# Nanobody replacements against a Clostridium perfringens RepL domain protein

The target is a plasmid replication protein RepL domain-containing protein from Clostridium perfringens. The site is largely helical, with adjoining loops, and mixes hydrophobic and charged side chains.

Target sequence: MDKNIKLSREELHVINRNIKSVQMKFRAISVFEFIKCEIIKNNGILKMTIKDINDLYKDKYYKFSYSVMRRIIDELIKLNLIKVIICENKRAFCLGKYN

Starting nanobody (VHH) sequence: QVQLVESGGGLVQAGGSLRLSCAASGRNISTYIMGWYRQAPGKQRELVAAIIEDIVSYYGDFVKGRFTISRGNAKNTVYLQMNSLSVEDTAVYYCAALEDDSAYRIFKGPKGFDYWGQGTQVTVSS

This is the structural model for those sequences.
Amino acid sequence: MDKNIKLSREELHVINRNIKSVQMKFRAISVFEFIKCEIIKNNGILKMTIKDINDLYKDKYYKFSYSVMRRIIDELIKLNLIKVIICENKRAFCLGKYN
Amino acid sequence: QVQLVESGGGLVQAGGSLRLSCAASGRNISTYIMGWYRQAPGKQRELVAAIIEDIVSYYGDFVKGRFTISRGNAKNTVYLQMNSLSVEDTAVYYCAALEDDSAYRIFKGPKGFDYWGQGTQVTVSS
Repeated sequence: MDKNIKLSREELHVINRNIKSVQMKFRAISVFEFIKCEIIKNNGILKMTIKDINDLYKDKYYKFSYSVMRRIIDELIKLNLIKVIICENKRAFCLGKYN
Repeated sequence: QVQLVESGGGLVQAGGSLRLSCAASGRNISTYIMGWYRQAPGKQRELVAAIIEDIVSYYGDFVKGRFTISRGNAKNTVYLQMNSLSVEDTAVYYCAALEDDSAYRIFKGPKGFDYWGQGTQVTVSS
């Protein structure tokens, strides 16, 4: 099942306005579309580590180093596009303020 | 099936301007990631600009603020405004499209794009 979730115009504006590196903009868009799809598939709560996310992402799309993926995800959190929550004493991800 | 047709190329003096257009037929391209590539003789095809929606744009380092990509979503048309042209800008310019909104495919260079126009020649004379 491939991705069929697109970012809203508001989400694209947030990324465009706040991420200055053009390469990072495209990375953030692609990774956020993927994570958004995975969060929705998992009923709003994605119980995966950054490593798990990167492993799954590389199987479908493109291989980033762990440090690059972590930086991308940190940007998405900073921009409130996704949030970190605690689920069963472990970190998980859910959609942020712009949803 | 999408068909892309470029226009607006031609001969221009250094320092001049050209506006390239890319018209689409077959399908609505408003949701596609669109790009302009160029290829000078003996060189590899290189990305000039790309746009997601009408919101996020990218430009190659060589553009140096001289070019602007835009799109008229209602008309299925993408534009490249080229100002302050120099001889180094002489090339065939191609319009390209990514159908599936798969931003990760931009990382793959030209191979990542699904559709290509036939190209339009831009020649800058000194």

Effects on binding are assessed from modelled complexes, so structures and outcomes alike are computed, not measured. Numbering runs sequentially along each chain and follows no antibody scheme. Each candidate is built on and compared with the baseline, the best design so far.

## L98A

What happens when L98A shortens a CDR3 side chain? The replacement is predicted to impair binding. Neither leucine nor alanine holds a contact with the target, so the contacts offer no explanation.

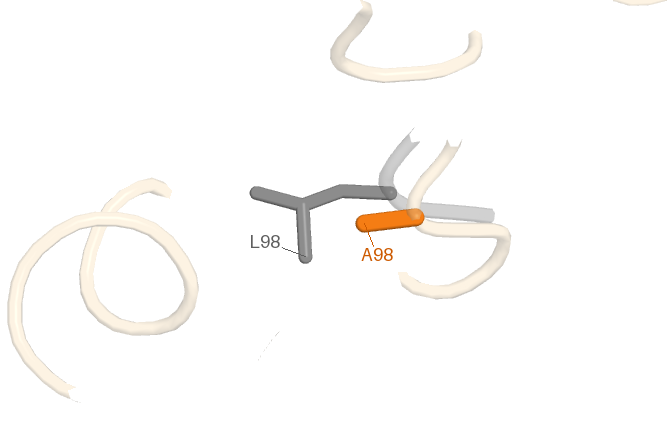
L98A, with the old side chain gray and the new one orange; target residues, blue in the close-ups, are too distant to appear here. Dashes in these pictures mark polar contacts in a single prediction; the text goes by what most predictions agree on, which may be fewer bonds.

## Y58S/I106R

How does the binder fare with Y58S in CDR2 and I106R in CDR3? It comes out far behind in the prediction. In the baseline, Y58 rests on target V22 and F26, and I106 also meets F26. The candidate cannot be placed reliably. Polar side chains plausibly suit this hydrophobic patch poorly, but either replacement could be responsible.

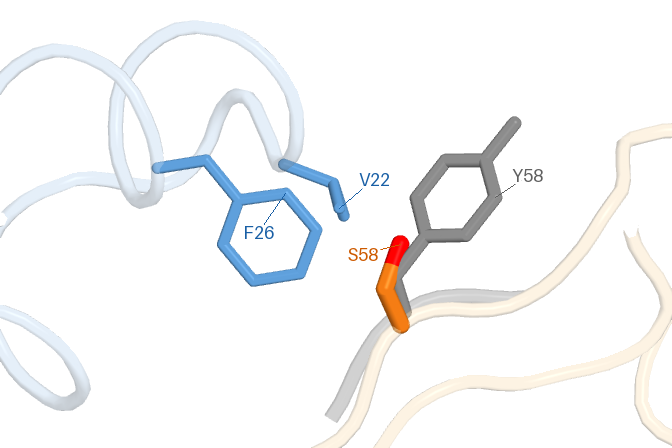
Y58S, overlaid on the earlier pose, with target V22 and F26.

## D54G

What does D54G, which removes a CDR2 side chain, do? It is predicted to be harmful. D54 forms a salt bridge with target R9 that glycine cannot supply. Binder I52 also loses target I29, while binder E53 pairs with target K6 and binder F107 reaches target S30. The missing charge pair is a likely cause, and glycine may also loosen the loop.

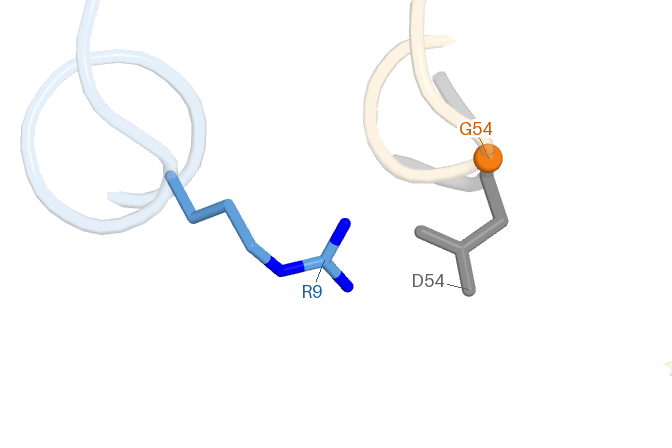
D54G beside target R9.

## T31N/D101L

Where do T31N in CDR1 and D101L in CDR3 leave the design? It comes out ahead in the prediction, and both replacements enter the baseline. D101 only grazes target K3, K6 and E33, whereas leucine packs against K6. T31 brushes target K6, and asparagine makes no lasting contact. Removing a carboxylate near the acidic target E33 may help, although neither replacement is tested alone.

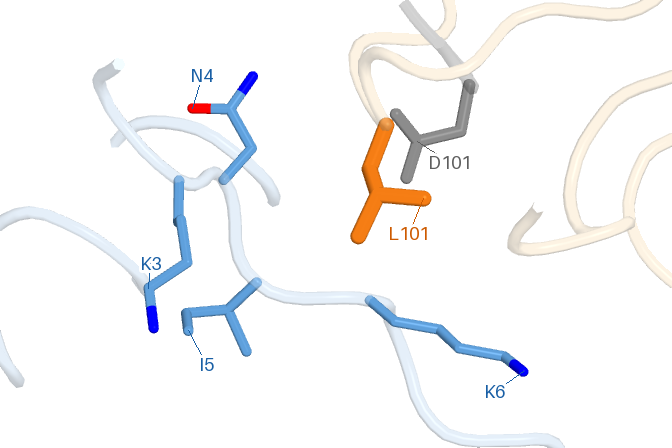
D101L with target K3, N4, I5 and K6.

## E53D/I55Q

What follows from E53D/I55Q in CDR2? The pair is predicted to impair binding severely. In the baseline, E53 lies against target L12, and I55 against target R9, L12 and H13. No dependable pose emerges for the candidate. Aspartate has less reach and glutamine makes a hydrophobic contact polar, so either could unsettle the packing on this helix.

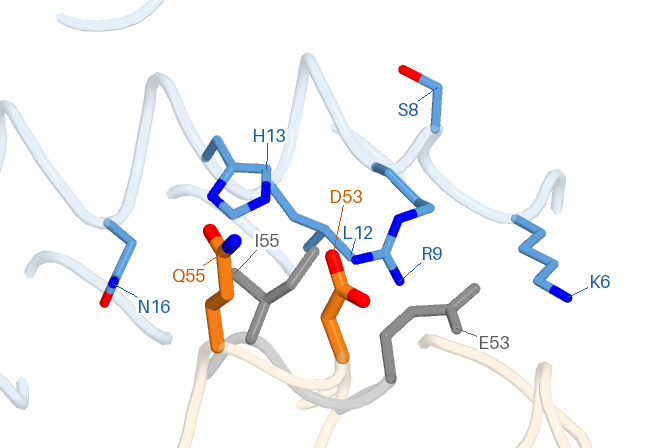
E53D/I55Q, overlaid on the earlier pose, near target R9, L12, H13 and N16.

## Y58L

Does exchanging a CDR2 ring for an aliphatic group, Y58L, matter? The replacement is predicted to be harmless, and the baseline keeps tyrosine. Leucine covers the same target V22 and F26, and binder S102 gains a backbone hydrogen bond to target E33. This suggests that hydrophobic bulk is enough at position 58.

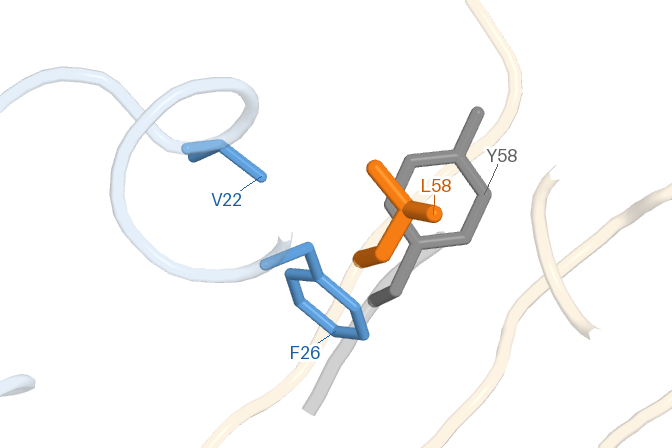
Y58L with target V22 and F26.

## S57T

What is the effect of adding a methyl group to CDR2 through S57T? It is predicted to improve binding and is carried forward. Serine and threonine both merely skim target F26, but binder V56 now packs against target L12, and binder F107 against target V22. The benefit therefore seems indirect, perhaps because the beta-branched threonine steadies the local backbone.

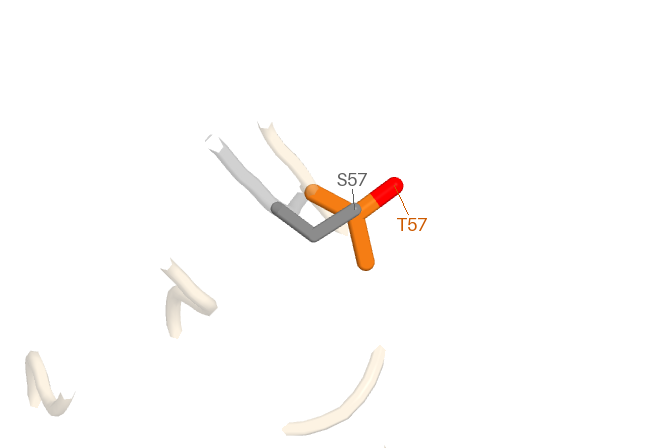
S57T, with no target residue near enough to draw.

## F107H

How does F107H, a change of ring in CDR3, turn out? It comes out behind in the prediction. Phenylalanine sits against target V22 and F26, while histidine finds no stable partner. Binder L101 and K108 also lose target E33 and Y62 respectively, though binder I55 gains packing with target N16. The smaller, more polar ring is probably a poorer match for the hydrophobic patch.

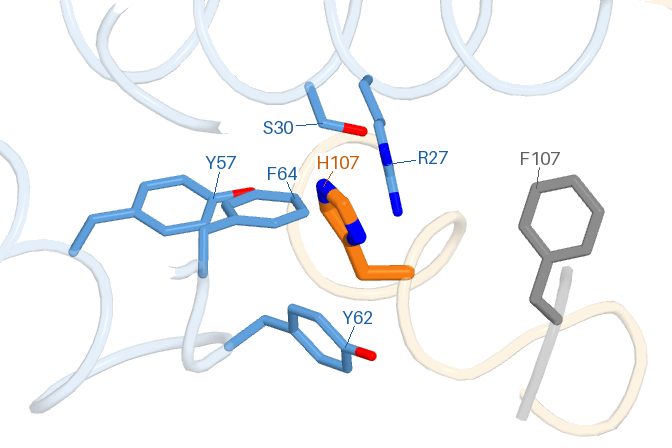
F107H, with the old binder overlaid on the new pose, near target R27, S30, Y57, Y62 and F64.

## Y32M

What comes of Y32M in CDR1? Predicted binding is about unchanged, and the baseline stands. Y32 packs against target K6 and E33 and hydrogen-bonds to E33. Methionine keeps none of this, while binder N31 picks up target K6. The tyrosine's contacts appear dispensable, a reminder that a modelled hydrogen bond need not add much.

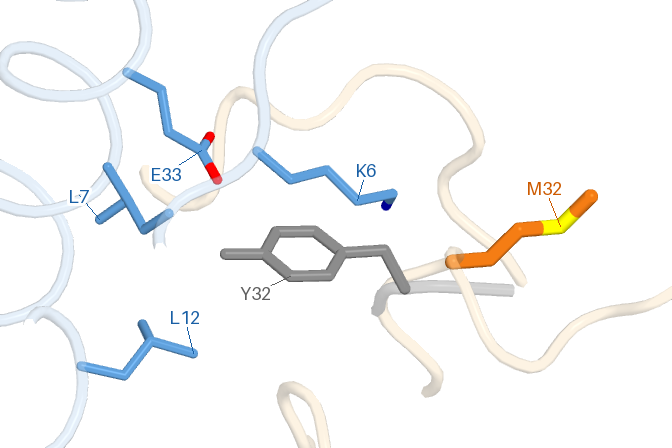
Y32M with target K6, L7, L12 and E33.

## L101S/Y104W

How does CDR3 respond to L101S/Y104W? The pair is predicted to be harmless, but is not adopted. L101 now packs against target N4 and E33, which serine only brushes. Y104 lies against target R27, Y62 and F64, with a hydrogen bond to R27 and a backbone one to target S30; tryptophan just grazes target S30 and Y57. Binder Y32 gains a hydrogen bond to the target L7 backbone. The contacts do not explain why these losses cost so little.

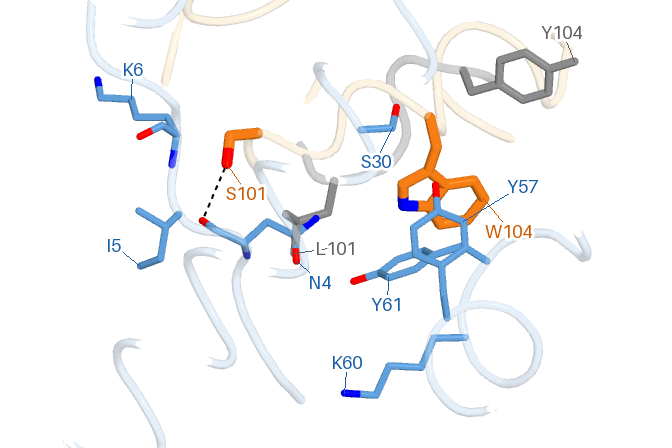
L101S/Y104W with target N4, I5, S30, Y57 and Y61.

## Y32F/F107L

What results from Y32F in CDR1 together with F107L in CDR3? The combination is predicted to impair binding. F32 gives up tyrosine's contacts with target K6 and E33. L107 retains target F26 but trades V22 for Y62 and F64. Binder V56 loses target F26 and binder K108 loses target Y62, despite a new backbone hydrogen bond from binder I55 to target N16. Since Y32M is tolerated, F107L is the likelier cause.

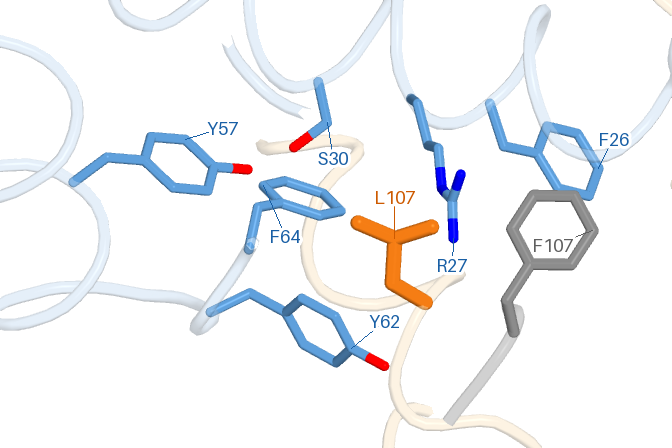
F107L, with the old binder overlaid on the new pose, near target F26, Y62 and F64.

## S30G/D54L/Y58F/L101I

What happens when S30G/D54L/Y58F/L101I alters all three CDRs? The candidate falls far behind in the prediction. Binder position 30 stays off the interface. L54 cannot form the salt bridge with target R9, and I101 only skims target I5 and E33, giving up leucine's packing. F58 keeps target V22 and F26 and adds K25, but binder I52 and V56 both lose F26. A penalty for losing the salt bridge would agree with D54G, although its share is not isolated.

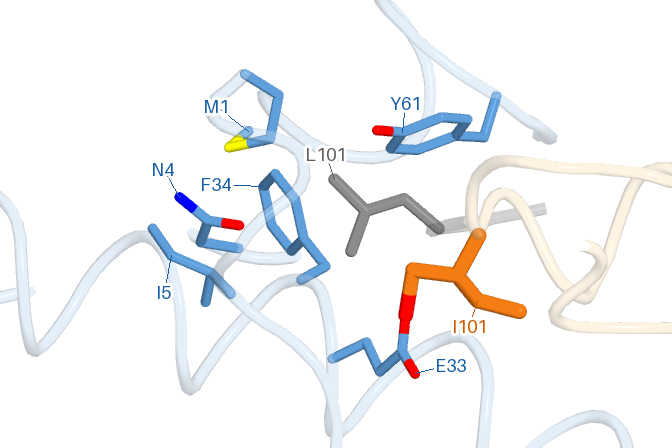
L101I with target N4, I5, E33, F34 and Y61.

## Y32H/E53W

How do Y32H in CDR1 and E53W in CDR2 compare with the baseline? They come out level in the prediction and are not kept. Histidine drops the contacts with target K6 and E33, while tryptophan extends position 53 from target L12 to S8 and R9. Binder I52 loses target I29. The gains may offset the losses, or both replacements may matter little.

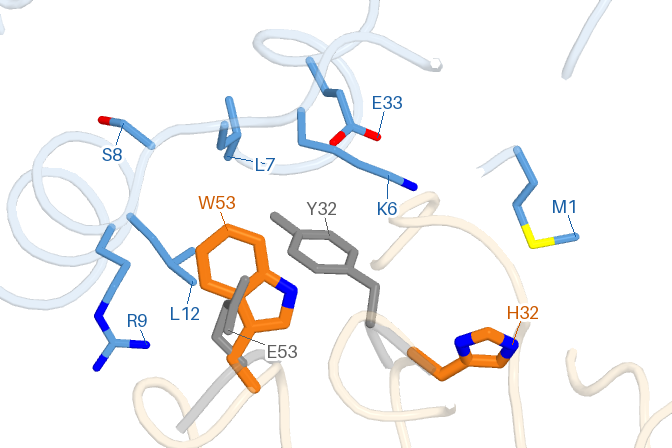
Y32H/E53W with target K6, S8, R9, L12 and E33.

## Y32R/V56Y/A103G/Y104K

What does Y32R/V56Y/A103G/Y104K, spread across the CDRs, do? It is predicted to be very harmful. In the baseline, Y32 meets target K6 and E33, and V56 nestles among target L12, N16, K25, F26 and I29. A103 touches target I29, and Y104 target R27, Y62 and F64. The candidate has no trustworthy placement. Crowding at position 56, a looser CDR3 and added positive charge near basic target residues are all possible causes.

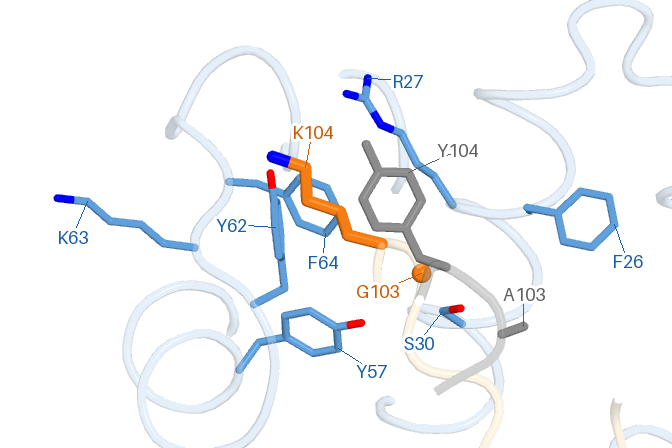
A103G/Y104K, overlaid on the earlier pose, near target F26, R27, S30, Y62 and F64.

## S30Q/I52L/E53M/Y104N

Where does S30Q/I52L/E53M/Y104N, again touching every CDR, place the binder? It comes out behind in the prediction. Q30 remains out of contact, and M53 preserves packing with target L12. L52 keeps target I29 but loses L12 and F26, while N104 retains only target Y62. Binder Y58 also leaves target F26, which binder I33 now meets. Thinner packing at positions 52 and 104 is a plausible cause, though Y104W shows that contacts at 104 can sometimes be spared.

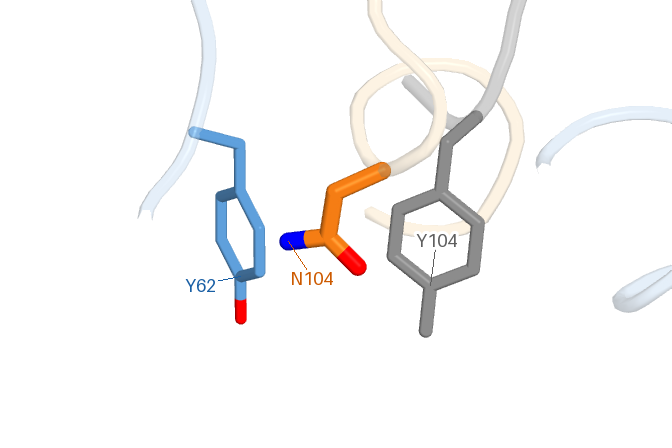
Y104N, with the old binder overlaid on the new pose, beside target Y62.

## E53Y

What does E53Y do on its own in CDR2? It is predicted to be harmful. Tyrosine keeps the packing with target L12 and adds a hydrogen bond to the target L7 backbone, and binder framework K75 no longer sits near the like-charged target R9. These changes look favorable and do not explain the result. Binder F107 does lose target V22, which may contribute. Size alone is an unlikely reason, since the candidate carrying E53W holds level.

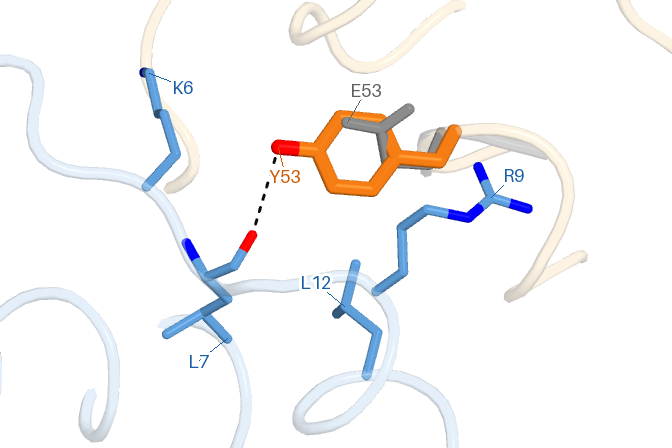
E53Y with target K6, L7, R9 and L12.

## S30W/I106K

How do S30W in CDR1 and I106K in CDR3 fare? Together they are predicted to impair binding. Binder position 30 again makes no lasting contact, and lysine abandons isoleucine's packing with target F26. Binder V56 loses F26 too, and the backbone hydrogen bond to target S30 passes from binder A103 to L101. As with I106R, a positive charge may suit this patch poorly, but neither is tested alone.

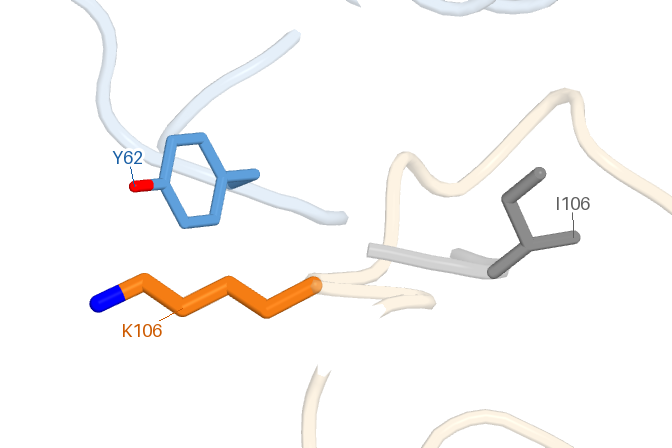
I106K, with the old binder overlaid on the new pose, beside target Y62.

## I55E

What happens when I55E adds an acid to CDR2? It is predicted to impair binding greatly. Isoleucine packs against target R9, L12 and H13, and with glutamate the binder finds no reliable pose. Although an arginine is close by, this position seems to need nonpolar packing, a reading that also fits E53D/I55Q.

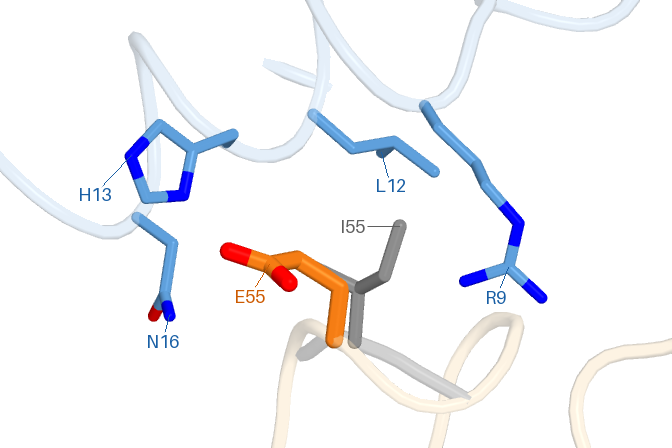
I55E with target R9, L12, H13 and N16.

## Y32F/L98A/G112A/F113Y

What follows from Y32F in CDR1 with L98A/G112A/F113Y in CDR3? The set is predicted to be helpful and becomes the baseline. F32 loses tyrosine's contacts with target K6 and E33, and the other positions have no lasting contact before or after.

Elsewhere, binder D100 gains a salt bridge with target K3 while approaching the like-charged E33, and binder I55 gains a backbone hydrogen bond to target N16. Binder V56, L101 and A103 lose contacts with target L12, N4 and S30 respectively. CDR3 may be settling differently, but no single replacement can take the credit. L98A alone is predicted to be harmful in the starting design, so here its effect is either different or outweighed.

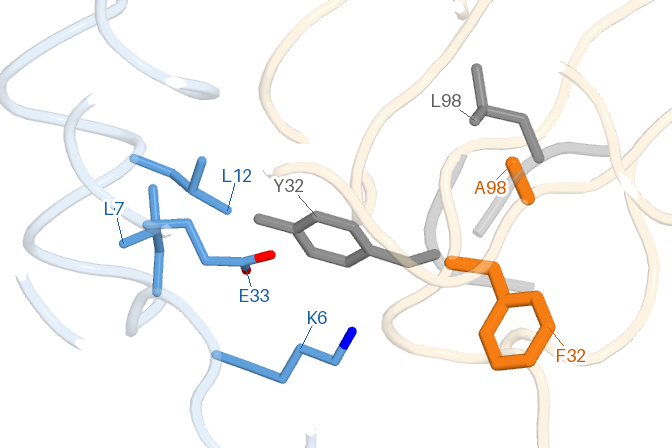
Y32F/L98A with target K6, L7, L12 and E33.

## T31N/Y32F/S57T/L98A/D101L/G112A/F113Y

The design carrying these replacements is the best overall and comes out far ahead of the start in the prediction, with a confidently modelled interface.

Final sequence: QVQLVESGGGLVQAGGSLRLSCAASGRNISNFIMGWYRQAPGKQRELVAAIIEDIVTYYGDFVKGRFTISRGNAKNTVYLQMNSLSVEDTAVYYCAAAEDLSAYRIFKGPKAYDYWGQGTQVTVSS

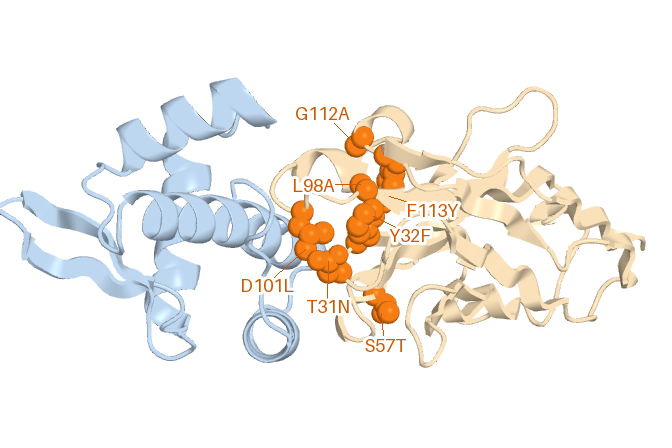
The final complex, with the target pale blue, the binder pale orange and side chains that differ from the start as orange spheres.

## What this target wants from a binder

The predictions favor a hydrophobic CDR2 against the target's helices. Binder I52 covers target L12, F26 and I29, binder I55 lies along target R9, L12, H13 and N16, and the compact V56 meets target N16, F26 and I29. Beside them, the acidic D54 pairs with target R9. Threonine is favored over serine at binder position 57, and either tyrosine or leucine serves at 58.

In CDR3, the predictions favor phenylalanine at 107, against target F26. In the final model, binder D100 pairs with target K3, binder L101 and S102 engage target E33, and binder Y104 lies against target F26, R27, S30, Y62 and F64. Positions 101 and 104 allow some variation, as does 32 in CDR1, and residues with little direct contact can still shift predicted binding.

The predictions argue against putting an acid at binder position 55, removing the acid at 54, placing tyrosine at 53 or replacing F107 with histidine. With less certainty, because the evidence comes from combined replacements, they also disfavor polar or charged side chains at 58 and 106, where the starting binder covers target F26.